Engineer: The surface to be covered is a strand, with neighboring helices and loops, on a response regulator transcription factor from Hymenobacter. The binder is a nanobody, and both chains are numbered sequentially.

Target: MKILLVEDDEEKRQQLSHFAHHELGAVVTEARSRQSGVNALLREPFDLIILDMTMPTYDVTPTEDGGRPQAYAGRDILQQMDRHGITTKAIVVTQFDRFGQAEDEITLQVLDAQLEAAFPATYVGAVYYNVGYAGWREALRAVVQQLGFAGTE

Starting nanobody: QVQLQESGGGLVMTGGSLRLSCAVSGRFSRLAAAAWFRQAPGKEREFVSGMRMSDDSTYSADSVKDRFTISRDKTKNTVYLQMNSLKPEDTAVYYCAATRVRGLENYFPLENFGYWGQGTQVTVSS

Backbone model:
């Protein structure tokens, strides 16, 4: 199984990459921004994409700040996949349960319903990553397992 | 795409019982939580009862805690609300709601549900 992991937070990226390698038996390719995630998708095929919703446009380096984090960068990646006819399944893993500002703020649960409606061929679902609790491992495993057994359930 | 449709509402006398059904089309096995909400005329929509799908644990509002029971039938892709000992103050439109997002189903606030039915009317007469 070949996984693209698009995640800018170093600790979260290491945790997800370790999980995917050791518990899913996957070969993991990492990207740390919206743009590097899109570039990886255009460069080679993957079996699964794990992506964060909020991330900078460009990679952060010693000489670059990467731009301001974009609240819906993961949605932009899904839009690029749709535009390019990429049908690889995608799971959102995010530590935020709310998105947007003020009266335009929505919950992760509402965003999940919007993404399912907009990207039914690729978007599988969302997992809340709780920094202080490892419940995301069981949640992510359950979602990935359902993908592997979609025809046998 | 998940779609929800309620049924089983109607007119019932005080002290009577009704069972509401919420038919789930789409991927029932991917639901993380389901809940019932209600809205009486002139009032805000309020939580009634909810269920975590991973372990079937339930939670109900204090006003209905010993009278209403949420349950499910996985083979029929249906969530139920059994309503017993009905009172006139239970008169409302009842809505089924669901979410697929895991890890956030410990509380059932209105804003945590992205999938909603159209509602079914329950009227309790004296």
């Amino acid at each position: 199984m070949k996984i693209l992991l698009v995640e800018d937070d170093e600790e979260k990226r290491q945790q997800l990459s370790h999980f995917a390698h050791h518990e899913l038996g996957a070969v993991v390719t990492e990207a740390r921004s919206r743009q590097s995630g899109v570039n990886a998708l255009l460069r080679e095929p993957f079996d699964l994409i794990i992506l964060d919703m909020t991330m900078p446009t460009y990679d952060v380096t010693p000489t670059e700040d990467g731009g301001r984090p974009q609240a819906y960068a993961g949605r932009d990646i899904l839009q690029q996949m749709d535009r390019h006819g990429i049908t690889t399944k995608a799971i959102v893993v995010t530590q935020f349960d709310r998105f947007g500002q003020a009266e335009d703020e929505i919950t992760l649960q509402v965003l999940d319903a919007q993404l399912e409606a907009a990207f039914p061929a690729t978007y599988v679902g969302a997992v809340y990553y709780n920094v202080g609790y490892a419940g995301w491992r069981e949640a992510l495993r359950a979602v990935v397992q359902q993908l592997g057994f979609a025809g046998t359930e | 795409q998940v779609q929800l449709q309620e049924s089983g509402g109607g007119l019932v006398m005080t002290g009577g019982s009704l069972r509401l059904s919420c038919a789930v089309s789409g991927r029932f096995s991917r639901l993380a939580a389901a809940a019932w909400f209600r809205q009486a005329p002139g009032k805000e929509r309020e939580f009634v009862s909810g269920m975590r799908m991973s372990d079937d644990s339930t939670y109900s509002a204090d006003s209905v805690k010993d009278r209403f029971t949420i349950s499910r039938d996985k083979t029929k892709n249906t969530v139920y609300l059994q309503m017993n000992s009905l009172k006139p103050e239970d008169t409302a439109v009842y809505y089924c709601a669901a979410t697929r997002v895991r890890g956030l189903e410990n509380y059932f606030p209105l804003e945590n549900f992205g999938y909603w039915g159209q509602g079914t009317q329950v009227t309790v007469s004296s």

Analyst: Every structure and outcome here is predicted, and none is measured. The starting design has no reliable docked position.

Engineer: The first step makes N112E and G114E in the binder's CDR3. Do they disrupt association?

Analyst: Yes, predicted association worsens. The binder still has no reliable position, so contacts offer no explanation. Both changes are dropped.

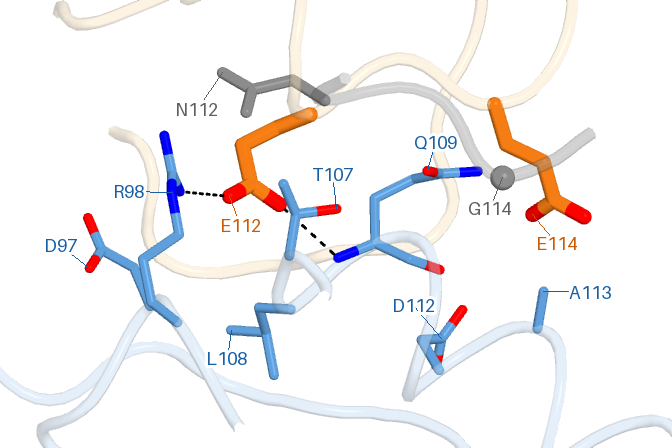
N112E and G114E near target Gln109 and Asp112, with old side chains gray, new ones orange and target residues blue. Throughout, dashed lines are the polar contacts of just the one model drawn; the text counts only contacts that most of the models share.

Engineer: Say whether R52K in CDR2, with G114Q, raises binding over the start.

Analyst: It does, greatly, in the prediction, and a defined complex appears. Lys52 forms a salt bridge with target Glu138. Gln114 rests against target Gln109 and hydrogen bonds to its backbone and to target Asp112. Either change could be responsible, and both carry forward.

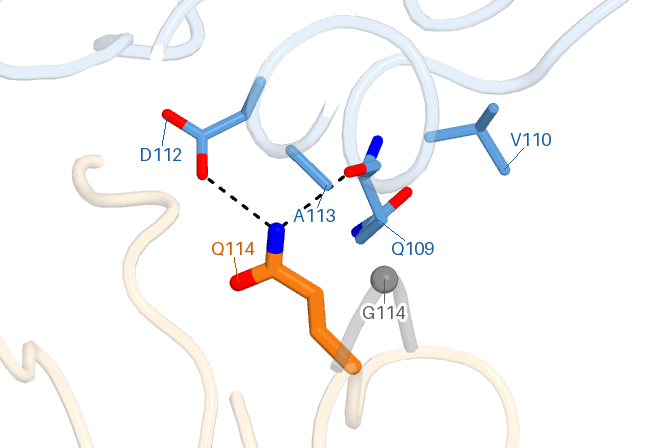
G114Q beside target Gln109, Val110, Asp112 and Ala113.

Engineer: Binder Ser54 hydrogen bonds to target Glu138, with binder Asp55 near that same acid. In CDR3, Gly103 grazes target Val127, Tyr128, Trp136 and their neighbors. Is the binder improved by S54P, D55E and G103R?

Analyst: It appears not; predicted binding worsens sharply, and the docking becomes uncertain. Arginine may not fit where glycine sits, though proline also removes a hydrogen-bonding hydroxyl.

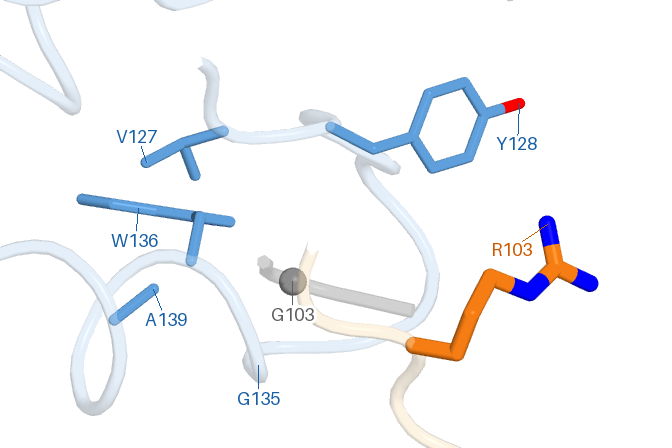
G103R overlaid on the earlier pose, near target Val127, Tyr128 and Trp136.

Engineer: Val101 in CDR3 nestles against target Leu108, Gln109 and Asp112. Would V101A bind better or worse than the best design so far?

Analyst: Far worse, as modelled, with no dependable placement. Alanine probably leaves unfilled the space that valine's branched side chain occupies.

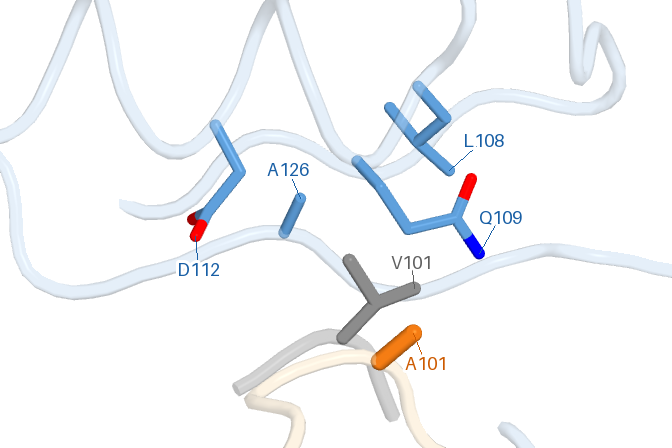
V101A overlaid on the earlier pose, beside target Leu108, Gln109 and Asp112.

Engineer: Arg100 in CDR3 lies against target Asp112 and Glu116, forming a salt bridge with Asp112. Would R100L, with S54H at the Glu138 contact, hurt how the binder sticks?

Analyst: Yes, the pair is predicted to hurt badly, leaving no settled complex. Leucine cannot pair with those acids, a plausible cause, but this step cannot separate the two changes.

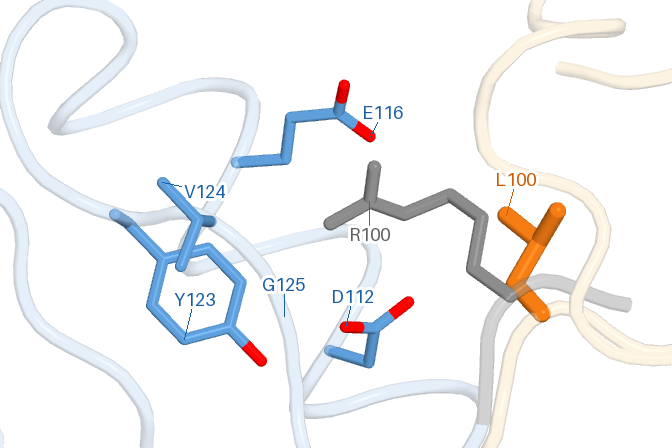
R100L near target Asp112 and Glu116.

Engineer: Leu104 in CDR3 leans on target Tyr128. True or false: L104S would boost affinity.

Analyst: False; predicted affinity falls steeply. Ser104 makes no lasting contact, suggesting that the aromatic ring needs a larger, nonpolar partner.

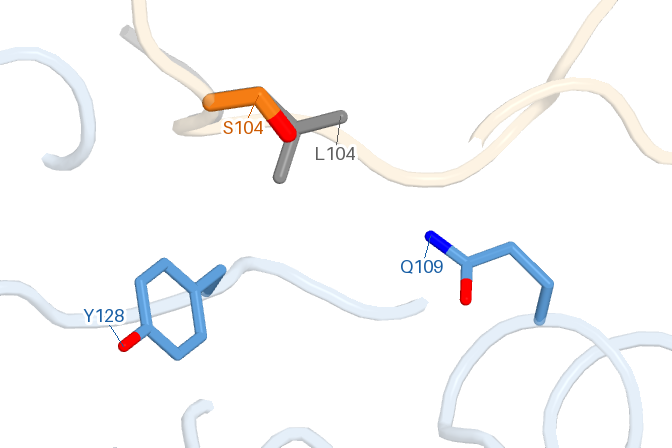
L104S near target Gln109 and Tyr128.

Engineer: Arg102 in CDR3 makes backbone-to-backbone hydrogen bonds with target Ala126 and Tyr128 and touches Ala139. Binder Leu110 has no consistent contact, and Ser54 still bonds to Glu138. Do S54H, R102L and L110E disrupt association?

Analyst: No, predicted association is promoted, and all three are kept. Leu102 preserves the backbone pairing and the Ala139 contact and adds target Val127, so it may suit this nonpolar patch better. His54 brushes target Glu138 and Ala142, Glu110 stays out of contact, and the Lys52 salt bridge disappears. No change can be credited alone, but His54 is tolerated here, which points toward R100L in the earlier loss.

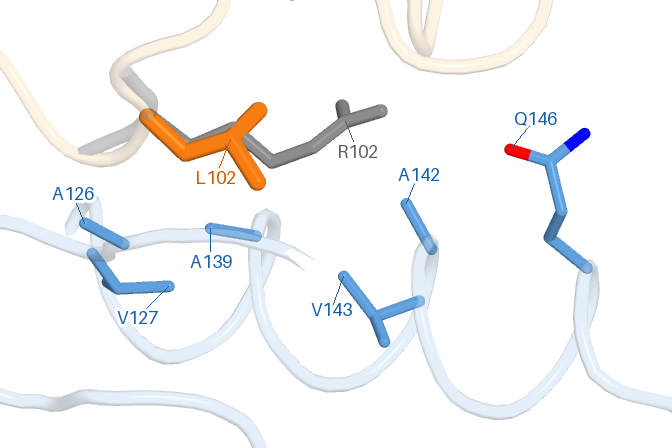
R102L beside target Ala126, Val127 and Ala139.

Engineer: Gly103 still skims the target around Tyr128, and Tyr115 in CDR3 just reaches target Ala113. Say whether G103S with Y115M raises binding.

Analyst: It doesn't; it lowers predicted binding greatly, and the placement becomes unreliable. Even serine may crowd position 103, although Y115M could contribute.

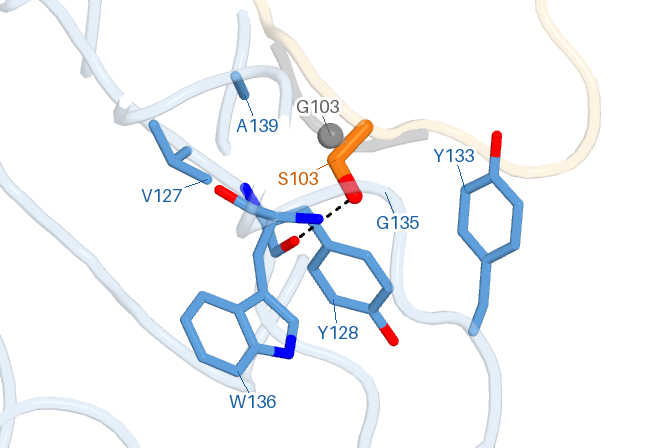
G103S among target Val127, Tyr128, Gly135 and Trp136.

Engineer: Is the binder improved by R100T alone, replacing the arginine that meets target Asp112 and Glu116?

Analyst: It appears not; computed binding worsens. Thr100 hydrogen bonds to Asp112, but the salt bridge and the Glu116 contact go, as does binder Gln114's bond to the target Gln109 backbone. These acids seem to prefer a long, positive side chain.

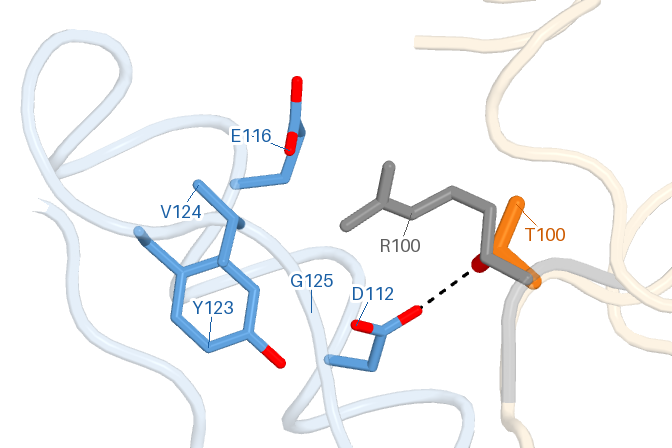
R100T near target Asp112 and Glu116.

Engineer: Would G103I alone, at the glycine facing target Tyr128 and Trp136, bind better or worse than the best design so far?

Analyst: Much worse, by prediction, with no trustworthy docking. Arginine, serine and isoleucine differ chemically, yet each accompanies a large loss. The loop likely needs glycine's small size or backbone freedom.

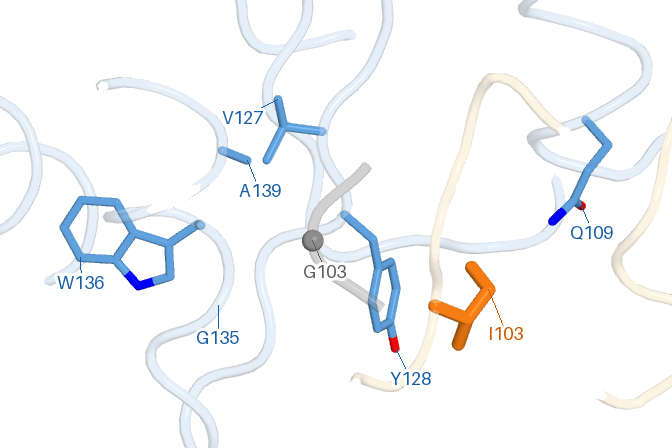
G103I overlaid on the earlier pose, near target Val127, Tyr128 and Trp136.

Engineer: Binder Asn112 only brushes target Gln109. Would N112D hurt?

Analyst: Yes, it's predicted to hurt severely, and the complex loses definition. So light a contact doesn't explain that. Negative charge may be unwelcome near this acidic target helix, consistent with the earlier step containing N112E.

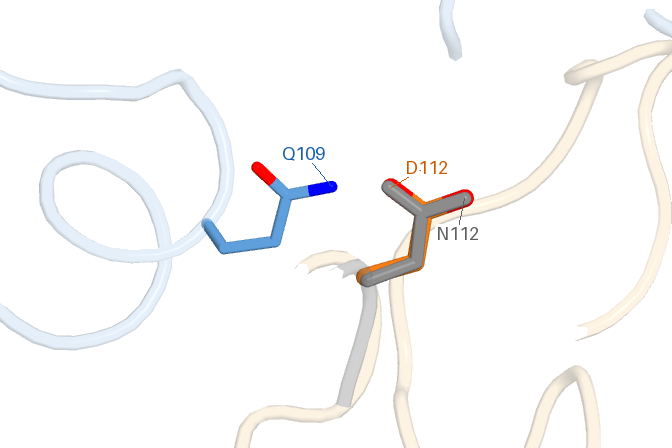
N112D beside target Gln109.

Engineer: Binder Val101 sits against target Leu108, Leu102 pairs with the target strand, and Tyr115 grazes target Ala113. True or false: V101S, L102Y and Y115T would boost affinity.

Analyst: False; expected affinity drops sharply, with no clear placement. Serine may underfill position 101 as alanine seems to, and tyrosine may be too broad for 102, but neither effect is isolated.

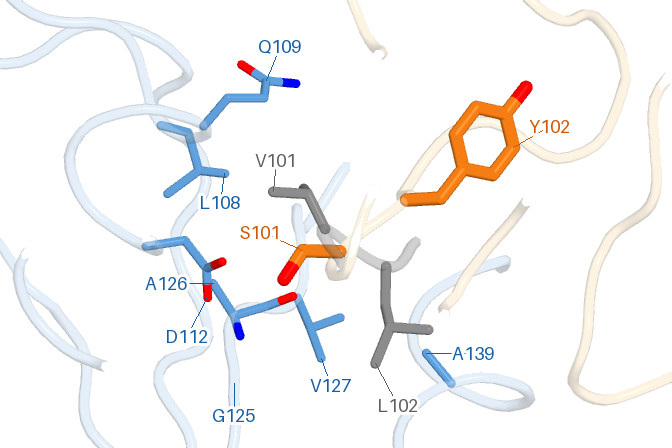
V101S and L102Y overlaid on the earlier pose, near target Leu108, Ala126 and Val127.

Engineer: Ser29 in CDR1 lightly touches target Gln146, as Tyr115 does Ala113. Do S29G and Y115E disrupt association?

Analyst: Yes, modelled association weakens. The Gly29 backbone gains a hydrogen bond to Gln146, but Glu115 has no stable contact and binder Arg100 loses its packing against target Asp112. Losing the tyrosine may unsettle CDR3, though glycine could share the blame.

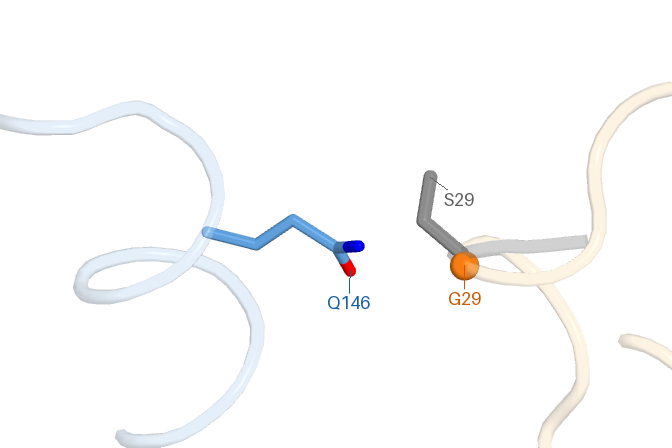
S29G beside target Gln146.

Engineer: Arg30 in CDR1 rests on target Val124. Binder Asn112 grazes target Gln109, while Gln114 bonds to target Gln109 and Asp112. Say whether R30W, N112E and Q114K raise binding.

Analyst: They don't; predicted binding is far lower, and the binder docks differently. Trp30 lies against a nonpolar target patch including Ile91, Val127 and Val143. Glu112 bonds through its backbone to target Gln109, and Lys114 forms a salt bridge with target Glu116. These attractive contacts apparently don't compensate for abandoning the earlier arrangement.

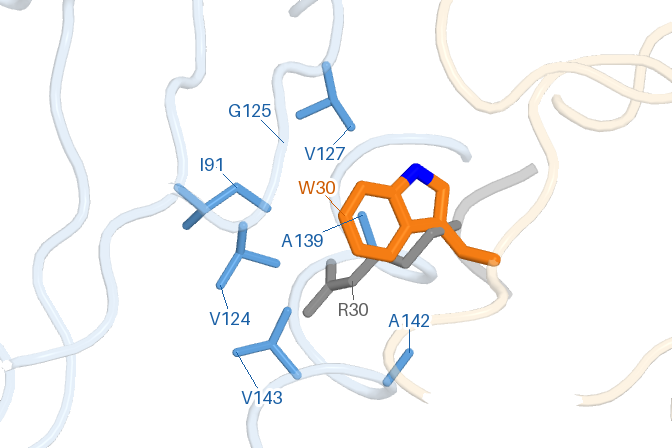
R30W near target Ile91, Val127 and Val143, with the old binder overlaid on the new pose.

Engineer: Binder Ser29 still just reaches target Gln146, and Pro109 in CDR3 has no persistent contact. Is the binder improved by S29D and P109K?

Analyst: It appears so in the prediction, and both carry forward. Asp29 hydrogen bonds to Gln146 through backbone and side chain, plausibly because a carboxylate accepts bonds well from an amide. Lys109 makes no regular contact, but an indirect contribution remains possible.

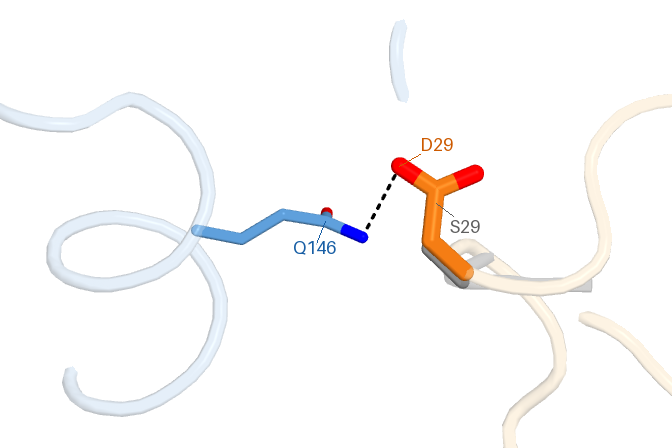
S29D beside target Gln146.

Engineer: Binder Gln114 packs against target Gln109 and bonds to its backbone and to target Asp112. Would Q114L bind better or worse than the best design so far?

Analyst: Better, as computed, so it stays. Leu114 gives up both hydrogen bonds and lies against target Gln109 and Val110. Covering nonpolar surface may be worth more than polar bonds that compete with water.

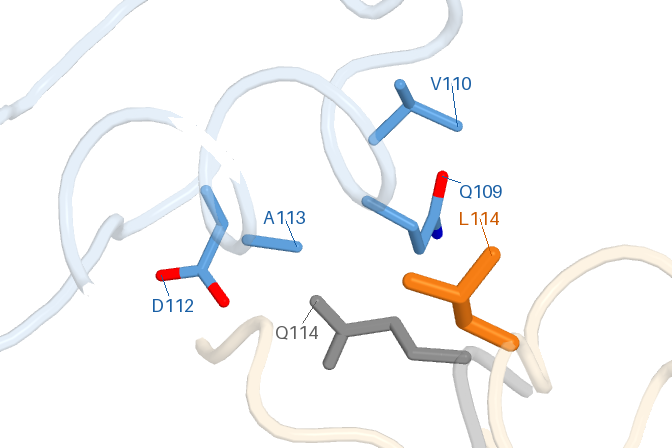
Q114L beside target Gln109, Val110 and Asp112.

Engineer: Would L104G hurt, replacing the binder leucine on target Tyr128?

Analyst: Yes, it's predicted to hurt greatly. Gly104 scarcely reaches target Asp97 and Tyr128. Binder Arg30 and Val101 trade packing on target Val124 and Gln109 for hydrogen bonds, and Val101 gains contact with target Ala126. As with serine, uncovering the tyrosine ring is the likely cost.

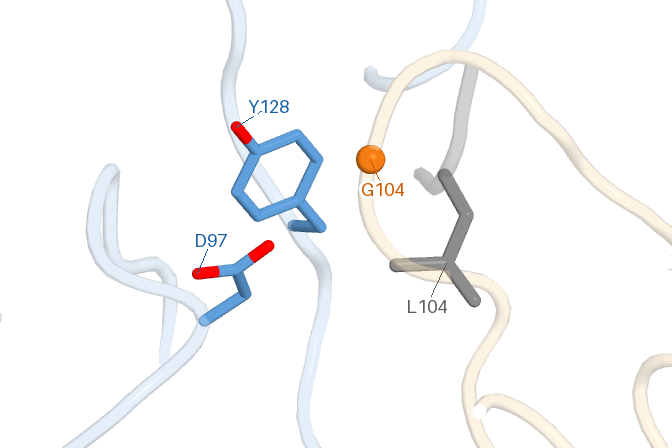
L104G near target Asp97 and Tyr128, with the old binder overlaid on the new pose.

Engineer: Which design comes out best overall?

Analyst: The one carrying S29D, R52K, S54H, R102L, P109K, L110E and G114L. It is predicted to bind far better than the start, with a confidently modelled interface.

Final nanobody: QVQLQESGGGLVMTGGSLRLSCAVSGRFDRLAAAAWFRQAPGKEREFVSGMKMHDDSTYSADSVKDRFTISRDKTKNTVYLQMNSLKPEDTAVYYCAATRVLGLENYFKEENFLYWGQGTQVTVSS

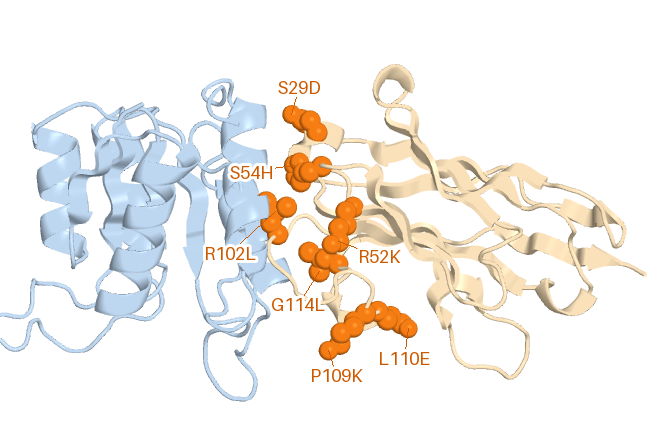
The final complex, with the target pale blue, the binder pale orange and side chains that differ from the start as orange spheres.

Engineer: What does this target want from a binder?

Analyst: The predictions favor an interface carried by CDR3. Binder position 100 wants a long, positive side chain for target Asp112 and Glu116, and 101 wants valine's bulk against target Leu108. Position 102 pairs its backbone with the target strand, with leucine covering Val127 and Ala139. Glycine is favored at 103, leucine at 104 for target Tyr128, and leucine at 114 for target Gln109 and Val110. At the edge, binder Asp29 offers hydrogen bonds to target Gln146, though its benefit is never isolated.

The predictions argue against any side chain at binder position 103, shrinking 101 or 104, removing the charge at 100, or placing an acid at 112. Replacing binder Tyr115 also looks risky, though it is only ever changed alongside other residues.